# Nanobody variants against a Frankiaceae GCN5-related N-acetyltransferase

The starting design is a nanobody that sits on its target, a GCN5-related N-acetyltransferase from Frankiaceae, mainly through CDR2 and CDR3.

Target sequence: MVVDVGLVFHVRRITPGDAERLRDVRLAALADAPGSFWQTLAAESARPDADWRARASRNSAGDAHATFLLEQDDTTVGGSVPASDSTPTGDSASTGMVDVYRPSRAPEFRELAAMWVAPAARGTGAADALLDAAVNWARAVGAIGVRLWVVPTNTAAVRLYARHGFERAGDPELDADDGAGKSYMPMLLALDEKAAALPTFVTRALAPWTDEST

Starting design: QVQLVESGGGLVQAGGSLRLSCAASGRTSSIREMGWFRRAPGKEREFVATIFLWFNVRFYTDSVKGRFTISRDHAKNTVSLQMNSLRPEDTAVYYCAALVAVDDKPPSDFEDYWGQGTRVTVSA

Predicted starting complex, target first:
């Protein structure tokens, strides 16, 4: 018999009960790829459990914040043990995640953050499934575009975003990453023609300010 | 709380240069973005330049590209605007602004902080 140990994965929105799962996947991402993220493992590890519960709850519902989790079941095709013995619980830790949220200064958009897939799930379509879930959610809540920041030397992430239609946005000037911090490239996926006409990464700079004295 | 203090404004002839500085104090590690806006007499405030400190990336309005340079000094919590090849239409009050995270929970809400402004006058 040929046993095909295939990876079965599911993408789902986080629930309030997923705080520990969120913490674990976020810390795994920062341990695996610290150069890909603005936040550090040390800072996120120090957060109290209440912070993780608040993040899971906030991102579980509504149209402003969402987190999608990648879950893989350990499935052995054709080698399943008959149910005559006690079966171990097959709960899997999340092996990937993405945040998507409404920027306060560009509420017509959604912004992706914390995109990560565990090494074992790479090359399987799992990253594409996570990104599809986030983009589909952004479209469903009425966003005109999805934006993100990516370190440009992370060529795998840049290629992933490009094949999903994201493009470099905003005519940025990037610094060299030589001690001032990482430089990030802004990318945009337009969901509506209005997004293509707006300077999406400078909308904070156009925020209303009123001088009530003259 | 963040406080912003601008300096370096003044009178300069067309074609000349000025360097504006904005010193930040308070919760400076929470500043995501700092930049410059300007208001000419009788006009709306307009964007000039910004640096996204968390992302180490800069943006400029088209009319100042190639003439103005925004830069930062991490050690002094200072953002500067080098303005070269000044034109009379650059005459304005220049304001420093900062976008500051309310807390350290991603994603964070943000608040605006503004300086009181520094006047730049470019004579023909």
């Amino acid at each position: 018999m040929v046993v095909d140990v295939g990876l079965v994965f599911h993408v789902r929105r986080i629930t309030p009960g997923d705080a520990e799962r969120l913490r674990d996947v976020r810390l795994a991402a920062l341990a695996d790829a610290p150069g890909s993220f603005w936040q550090t493992l040390a800072a996120e590890s120090a957060r109290p459990d209440a912070d993780w519960r608040a993040r899971a709850s906030r991102n579980s519902a509504g149209d402003a914040h969402a987190t999608f989790l990648l879950e893989q079941d350990d499935t052995t095709v054709g080698g399943s043990v008959p149910a005559s013995d006690s079966t171990p619980t097959g709960d899997s830790a999340s092996t990937g995640m993405v945040d998507v949220y409404r920027p306060s200064r560009a509420p017509e958009f959604r912004e992706l953050a914390a995109m990560w897939v565990a090494p074992a799930a790479r090359g399987t379509g799992a990253a594409d499934a996570l990104l599809d879930a986030a983009v589909n959610w952004a479209r469903a809540v009425g966003a005109i575009g999805v934006r993100l920041w990516v370190v440009p030397t992370n060529t795998a992430a840049v290629r992933l975003y490009a094949r999903h239609g994201f493009e470099r946005a905003g005519d940025p000037e990037l610094d060299a990453d030589d001690g001032a911090g990482k430089s990030y490239m802004p990318m945009l996926l337009a969901l509506d023609e209005k997004a293509a006409a707006l300077p999406t990464f400078v909308t904070r700079a156009l925020a209303p300010w009123t001088d009530e004295s003259t | 709380q963040v406080q912003l203090v601008e300096s370096g404004g003044g009178l300069v002839q067309a074609g000349g240069s000025l360097r504006l500085s904005c010193a930040a104090s308070g919760r400076t590690s929470s500043i995501r973005e700092m930049g410059w806006f300007r208001r000419a007499p009788g006009k709306e405030r307009e964007f000039v330049a910004t640096i996204f400190l968390w992302f180490n990336v800069r943006f400029y309005t088209d009319s100042v590209k190639g003439r103005f340079t925004i830069s930062r000094d991490h050690a002094k919590n200072t953002v500067s605007l080098q303005m070269n090849s000044l034109r009379p239409e650059d005459t304005a009050v220049y304001y420093c602004a900062a976008l500051v995270a309310v807390d350290d929970k991603p994603p964070s809400d943000f608040e605006d902080y503004w300086g009181q402004g520094t006047r730049v006058t470019v004579s023909a």

Numbering is sequential along each chain and follows no antibody scheme. CDR2 gathers hydrophobic side chains around target W149 and pairs its backbone with target E173 and Y184. CDR3 reaches target R47, R58, Y101 and R105, while framework residues R45 and W114 lie against target W209.

Every structure and outcome here is predicted, and none comes from measurement. Each mutant is built on and compared with the working design, the best one so far.

## 1. F52M/F55R/R58T

In CDR2, F52 and F55 rest on target W149, F55 also meets target Y184, and binder R58 forms a salt bridge with target D175. Predicted binding is much weaker, and no reliable pose emerges. Putting a charge against aromatic rings while removing a salt bridge is a plausible cause, though the effects cannot be separated.

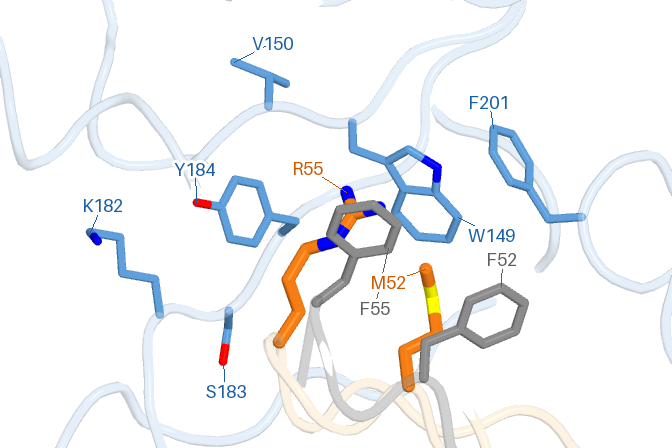
F55R and F52M near target W149 and Y184, with old side chains gray, new ones orange and target residues blue. The close-ups each come from a single predicted structure, whose polar contacts are dashed; the text counts only contacts that most of the models share.

## 2. A98D/K105P/P107W

In CDR3, A98 has no steady contact, K105 touches target D51, and P107 meets target R58 and Y101. The mutant underperforms in silico and cannot be placed with confidence. Moving a proline while adding charge and bulk may distort the loop.

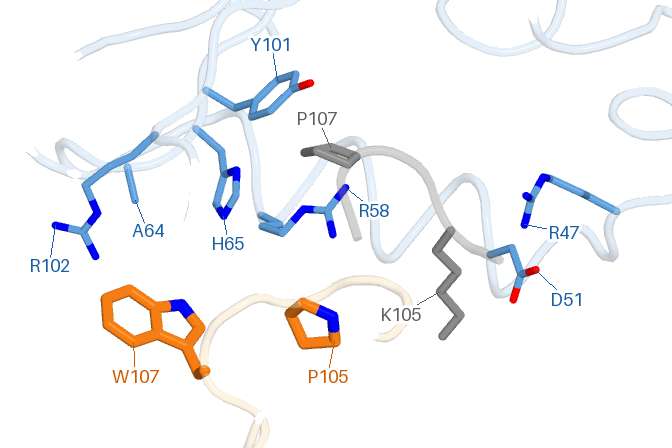
P107W and K105P, overlaid on the earlier pose near target D51, R58 and Y101.

## 3. F52L/W54F/R58T

Binder F52 and W54 lie against target W149 and W38 respectively, and binder R58 pairs with target D175. The combination is predicted to be very harmful, leaving the pose uncertain. Losing the arginine is again a suspect, but the smaller hydrophobic side chains may contribute.

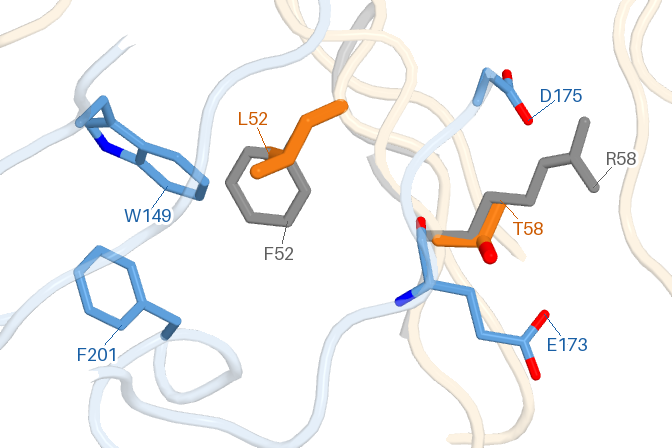
R58T and F52L, overlaid on the earlier pose near target W149, E173 and D175.

## 4. F55N/L99I/F110M

Binder F55 contacts target W149 and Y184. In CDR3, L99 touches target R105 and F110 grazes target S104. Predicted binding is far weaker, with no dependable pose. The CDR3 changes stay hydrophobic, so trading the ring at 55 for a small polar group seems the likeliest cost.

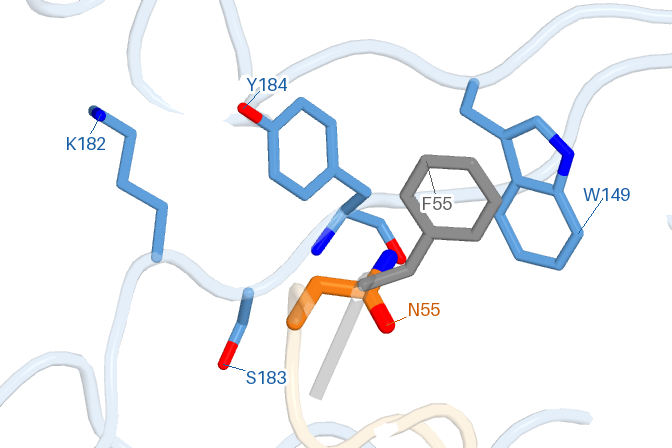
F55N, overlaid on the earlier pose near target W149 and Y184.

## 5. N56R/K105D

N56 in CDR2 hydrogen-bonds to target S183, and K105 in CDR3 lies against target D51. The mutant outperforms the start in silico and becomes the working design.

R56 forms a salt bridge and a backbone hydrogen bond with target D175, and stretches along target A180 to S183. D105 pairs with target R55 and hydrogen-bonds to target Q39, despite the like charge of target E44 nearby. Each new charge finds an opposite one, so either or both may explain the gain.

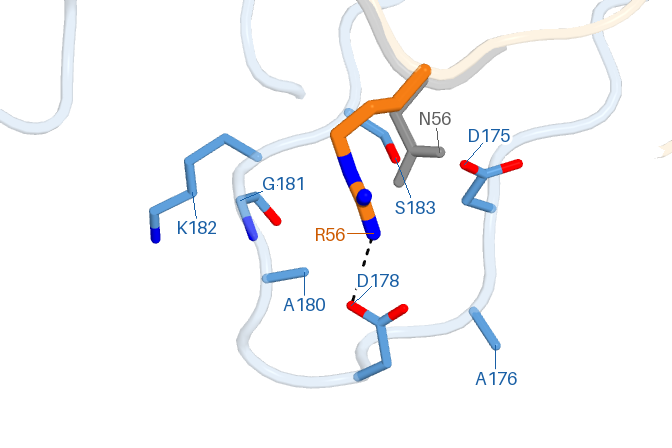
N56R beside target D175, D178, G181 and S183.

## 6. F52D/A101P/P106D

Binder F52 rests on target W149. In CDR3, A101 has no steady partner and P106 now touches target Y101. Together the changes are predicted to be helpful, and all are carried forward.

D52 only brushes target W149, D106 skims target R58 and H65, and P101 makes no lasting contact. Binder R45 and W114 pick up packing on target W209, but salt bridges to target R47 and R55 disappear. The contacts do not readily explain the gain, though proline may steady CDR3.

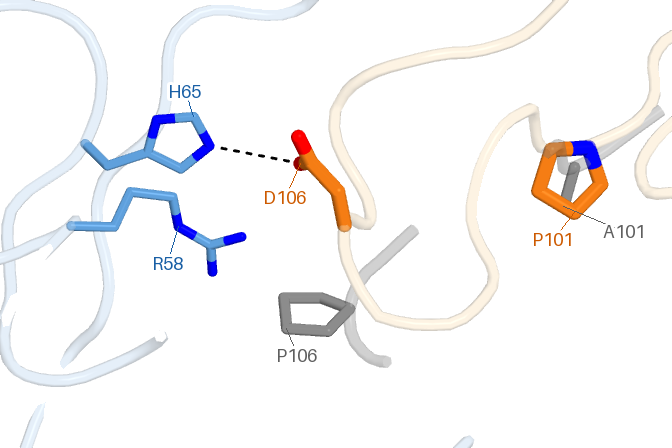
P106D and A101P with target R58 and H65, the old binder overlaid on the new pose.

## 7. D52I/D106P

These binder aspartates make only glancing contact, D52 with target W149 and D106 with target R58 and H65. Predicted binding is stronger, and this becomes the working design.

I52 packs against target W149, and the restored P106 against target D99, Y101 and A113. The pose shifts, bringing binder E33, F37 and A97 onto target W209 in place of binder R45. Nonpolar side chains probably suit these partly aromatic surfaces better than carboxylates, which are costly to strip of water.

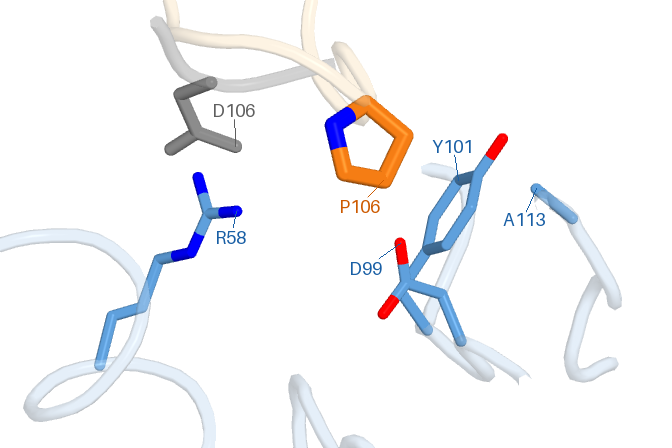
D106P near target D99, Y101 and A113, the old binder overlaid on the new pose.

## 8. E33R/L99M/S108V

E33 in CDR1 and L99 in CDR3 touch target W209, while binder S108 hydrogen-bonds to target H65 and S104. This mutant underperforms in silico.

R33 and M99 still reach the tryptophan, but V108 loses the hydrogen bond to target H65, and binder D105 loses its bonds to target R55 and R58. A looser CDR3 may account for the decline.

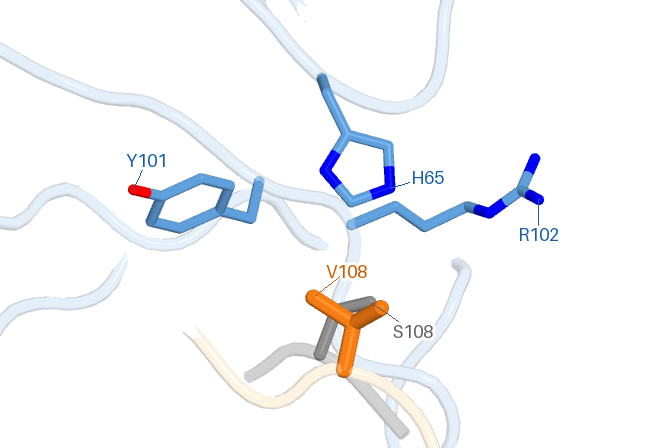
S108V beside target H65, Y101 and R102.

## 9. E33N/F110H

Binder E33 lies against target W209, and the backbone of F110 bonds to target R105. The pair is predicted to be harmful.

Both contacts survive, and H110 adds a hydrogen bond to target S104. However, binder S108 and D109 each lose a bond to that serine, so the new interaction may come at the expense of a better arrangement.

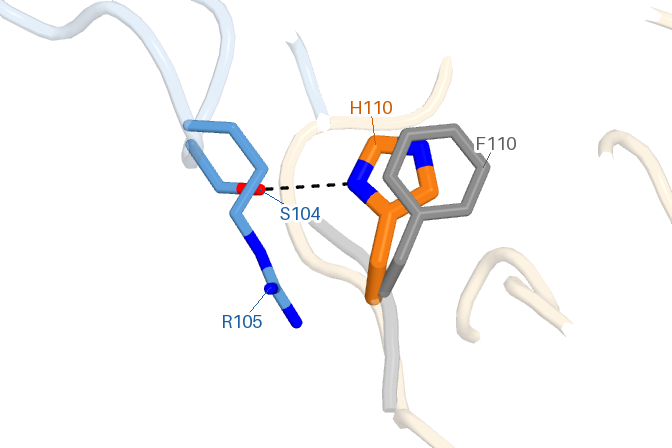
F110H beside target S104 and R105.

## 10. A98K/S108V

In CDR3, A98 scarcely reaches target W209, whereas S108 engages target H65, Y101 and S104. Predicted binding is much weaker, and the pose is unresolved. Mutant 8 keeps a pose with S108V, so suspicion falls on the lysine. As mutant 2 also suggests, position 98 may not accept a larger, charged side chain.

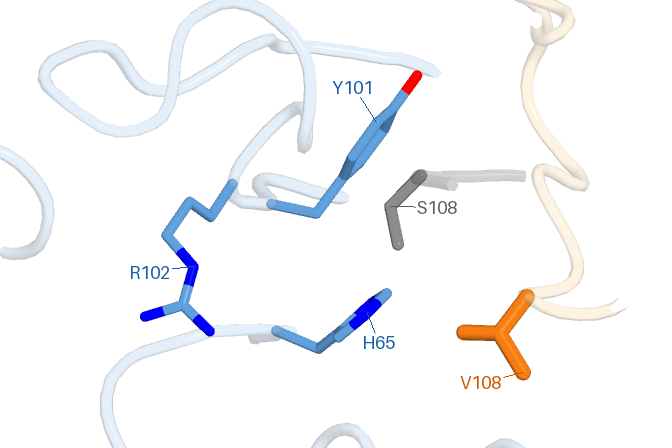
S108V, overlaid on the earlier pose near target H65 and Y101.

## 11. R32L/F59L

R32 in CDR1 grazes target W149, and F59 in CDR2 spans target W149, G170, P172 and P186. The mutant underperforms in silico by a wide margin.

L32 has no steady contact, and L59 touches only target P172 and T203. Leucine probably cannot cover the patch as a flat ring does, and a new salt bridge from binder D105 to target R47 does not compensate.

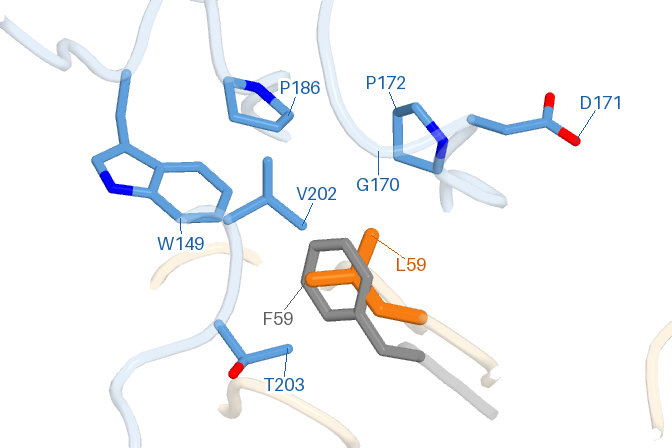
F59L among target W149, P172, P186 and T203.

## 12. R56G/V57F

Binder R56 now forms salt bridges with target D175 and D178, and V57 nestles against target W149, P172 and L174. These changes are predicted to be very harmful, and no convincing pose is found. Glycine gives up the charge pairing, while phenylalanine may overfill the valine's space.

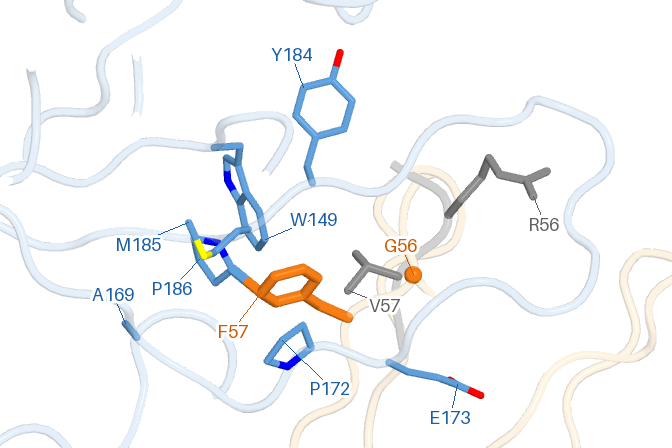
V57F and R56G near target W149, P172 and Y184.

## 13. L99F/S108N

Binder L99 contacts target W209, and S108 bonds to target H65 and S104. The pair is predicted to be harmless but brings no clear gain, so the working design stays.

In a shifted pose, F99 meets target T203, N108 bonds to the backbone of target R102 and S104, and binder R45 returns to target W209. The new contacts appear to balance those lost.

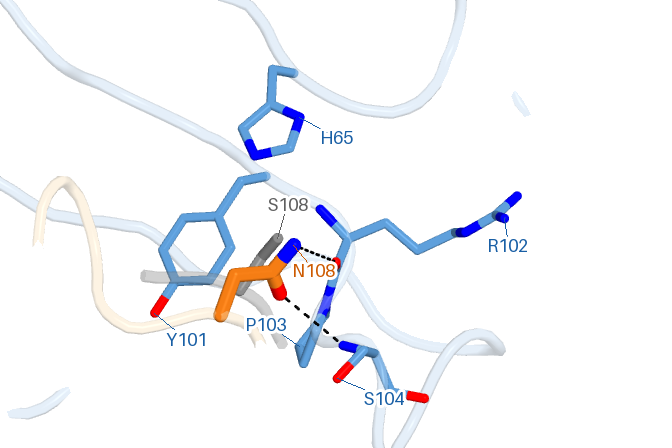
S108N beside target H65, Y101, R102 and S104.

## 14. F55P/R56G

Binder F55 packs against target W149 and Y184 and pairs with the latter's backbone, while R56 engages target D175 and D178. Predicted binding is far weaker, with no trustworthy pose. Proline lacks both an aromatic ring and a backbone NH, and glycine cannot form the salt bridges, so both probably undermine CDR2.

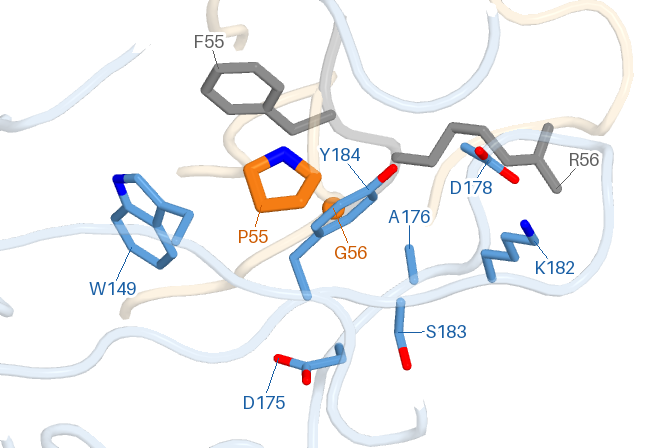
R56G and F55P near target W149, D175, D178 and Y184.

## 15. E33A/R58L

Binder E33 touches target W209, and binder R58 forms salt bridges with target E173 and D175. The mutant severely underperforms in silico and has no settled placement. Leucine cannot complement this acidic loop, an explanation consistent with both mutants carrying R58T.

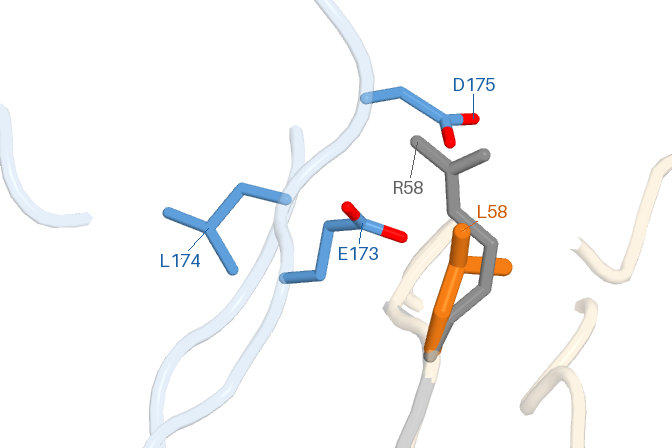
R58L, overlaid on the earlier pose near target E173, L174 and D175.

## 16. E33A/S108G

Binder E33 rests on target W209, and S108 contacts target H65, Y101 and S104. Predicted binding is weaker.

A33 still touches the tryptophan, but G108 only skims target S104, and neighbouring CDR3 contacts slip. Losing the serine is the likelier cost. The milder decline here also suggests that R58L drives much of the loss in mutant 15.

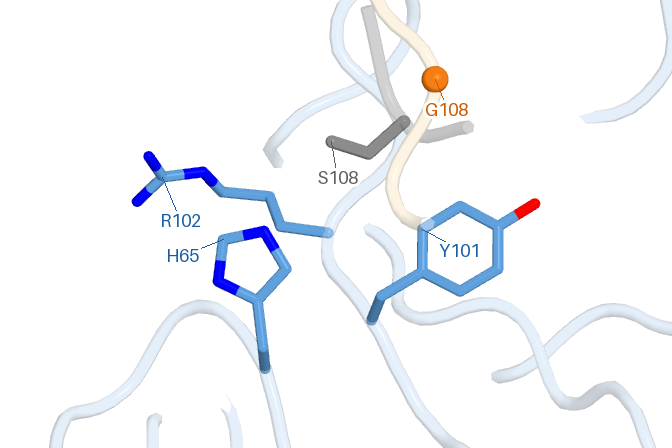
S108G beside target H65, Y101 and R102.

## The best design and what the target wants

Mutant 7 is the best overall. It differs from the start by F52I/N56R/A101P/K105D, with much stronger predicted binding and a confidently modelled interface.

Final design: QVQLVESGGGLVQAGGSLRLSCAASGRTSSIREMGWFRRAPGKEREFVATIILWFRVRFYTDSVKGRFTISRDHAKNTVSLQMNSLRPEDTAVYYCAALVPVDDDPPSDFEDYWGQGTRVTVSA

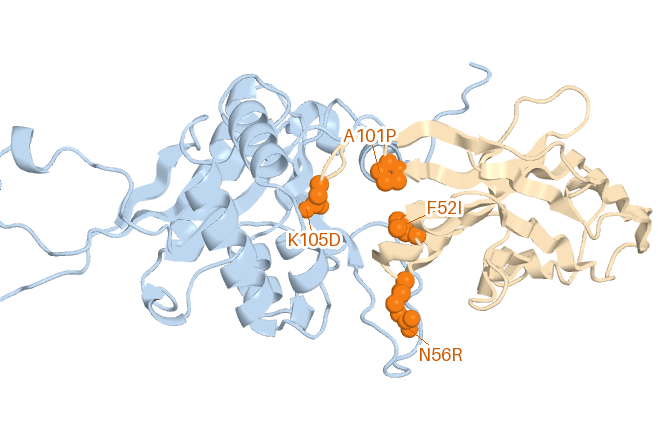
The final complex, with the target pale blue, the binder pale orange and side chains that differ from the start as orange spheres.

Because every mutant combines changes, preferences at single positions are inferences. The predictions most clearly favor a CDR2 that covers target W149 and complements the acidic loop nearby. That means aromatic F55 and F59, compact V57, and arginines at binder positions 56 and 58 facing target E173, D175 and D178. Binder position 52 is more permissive, with isoleucine in the best design.

In CDR3, the predictions favor D105 near target R26 and R55, P106 against target Y101, and a small hydrogen-bonding side chain, serine or asparagine, at 108. Binder P101 may help indirectly, while binder E33, F37, A97 and L99 cover target W209.

They argue against removing the CDR2 arginines or the rings at 55 and 59, placing charged bulk at binder position 98, and using valine or glycine at 108.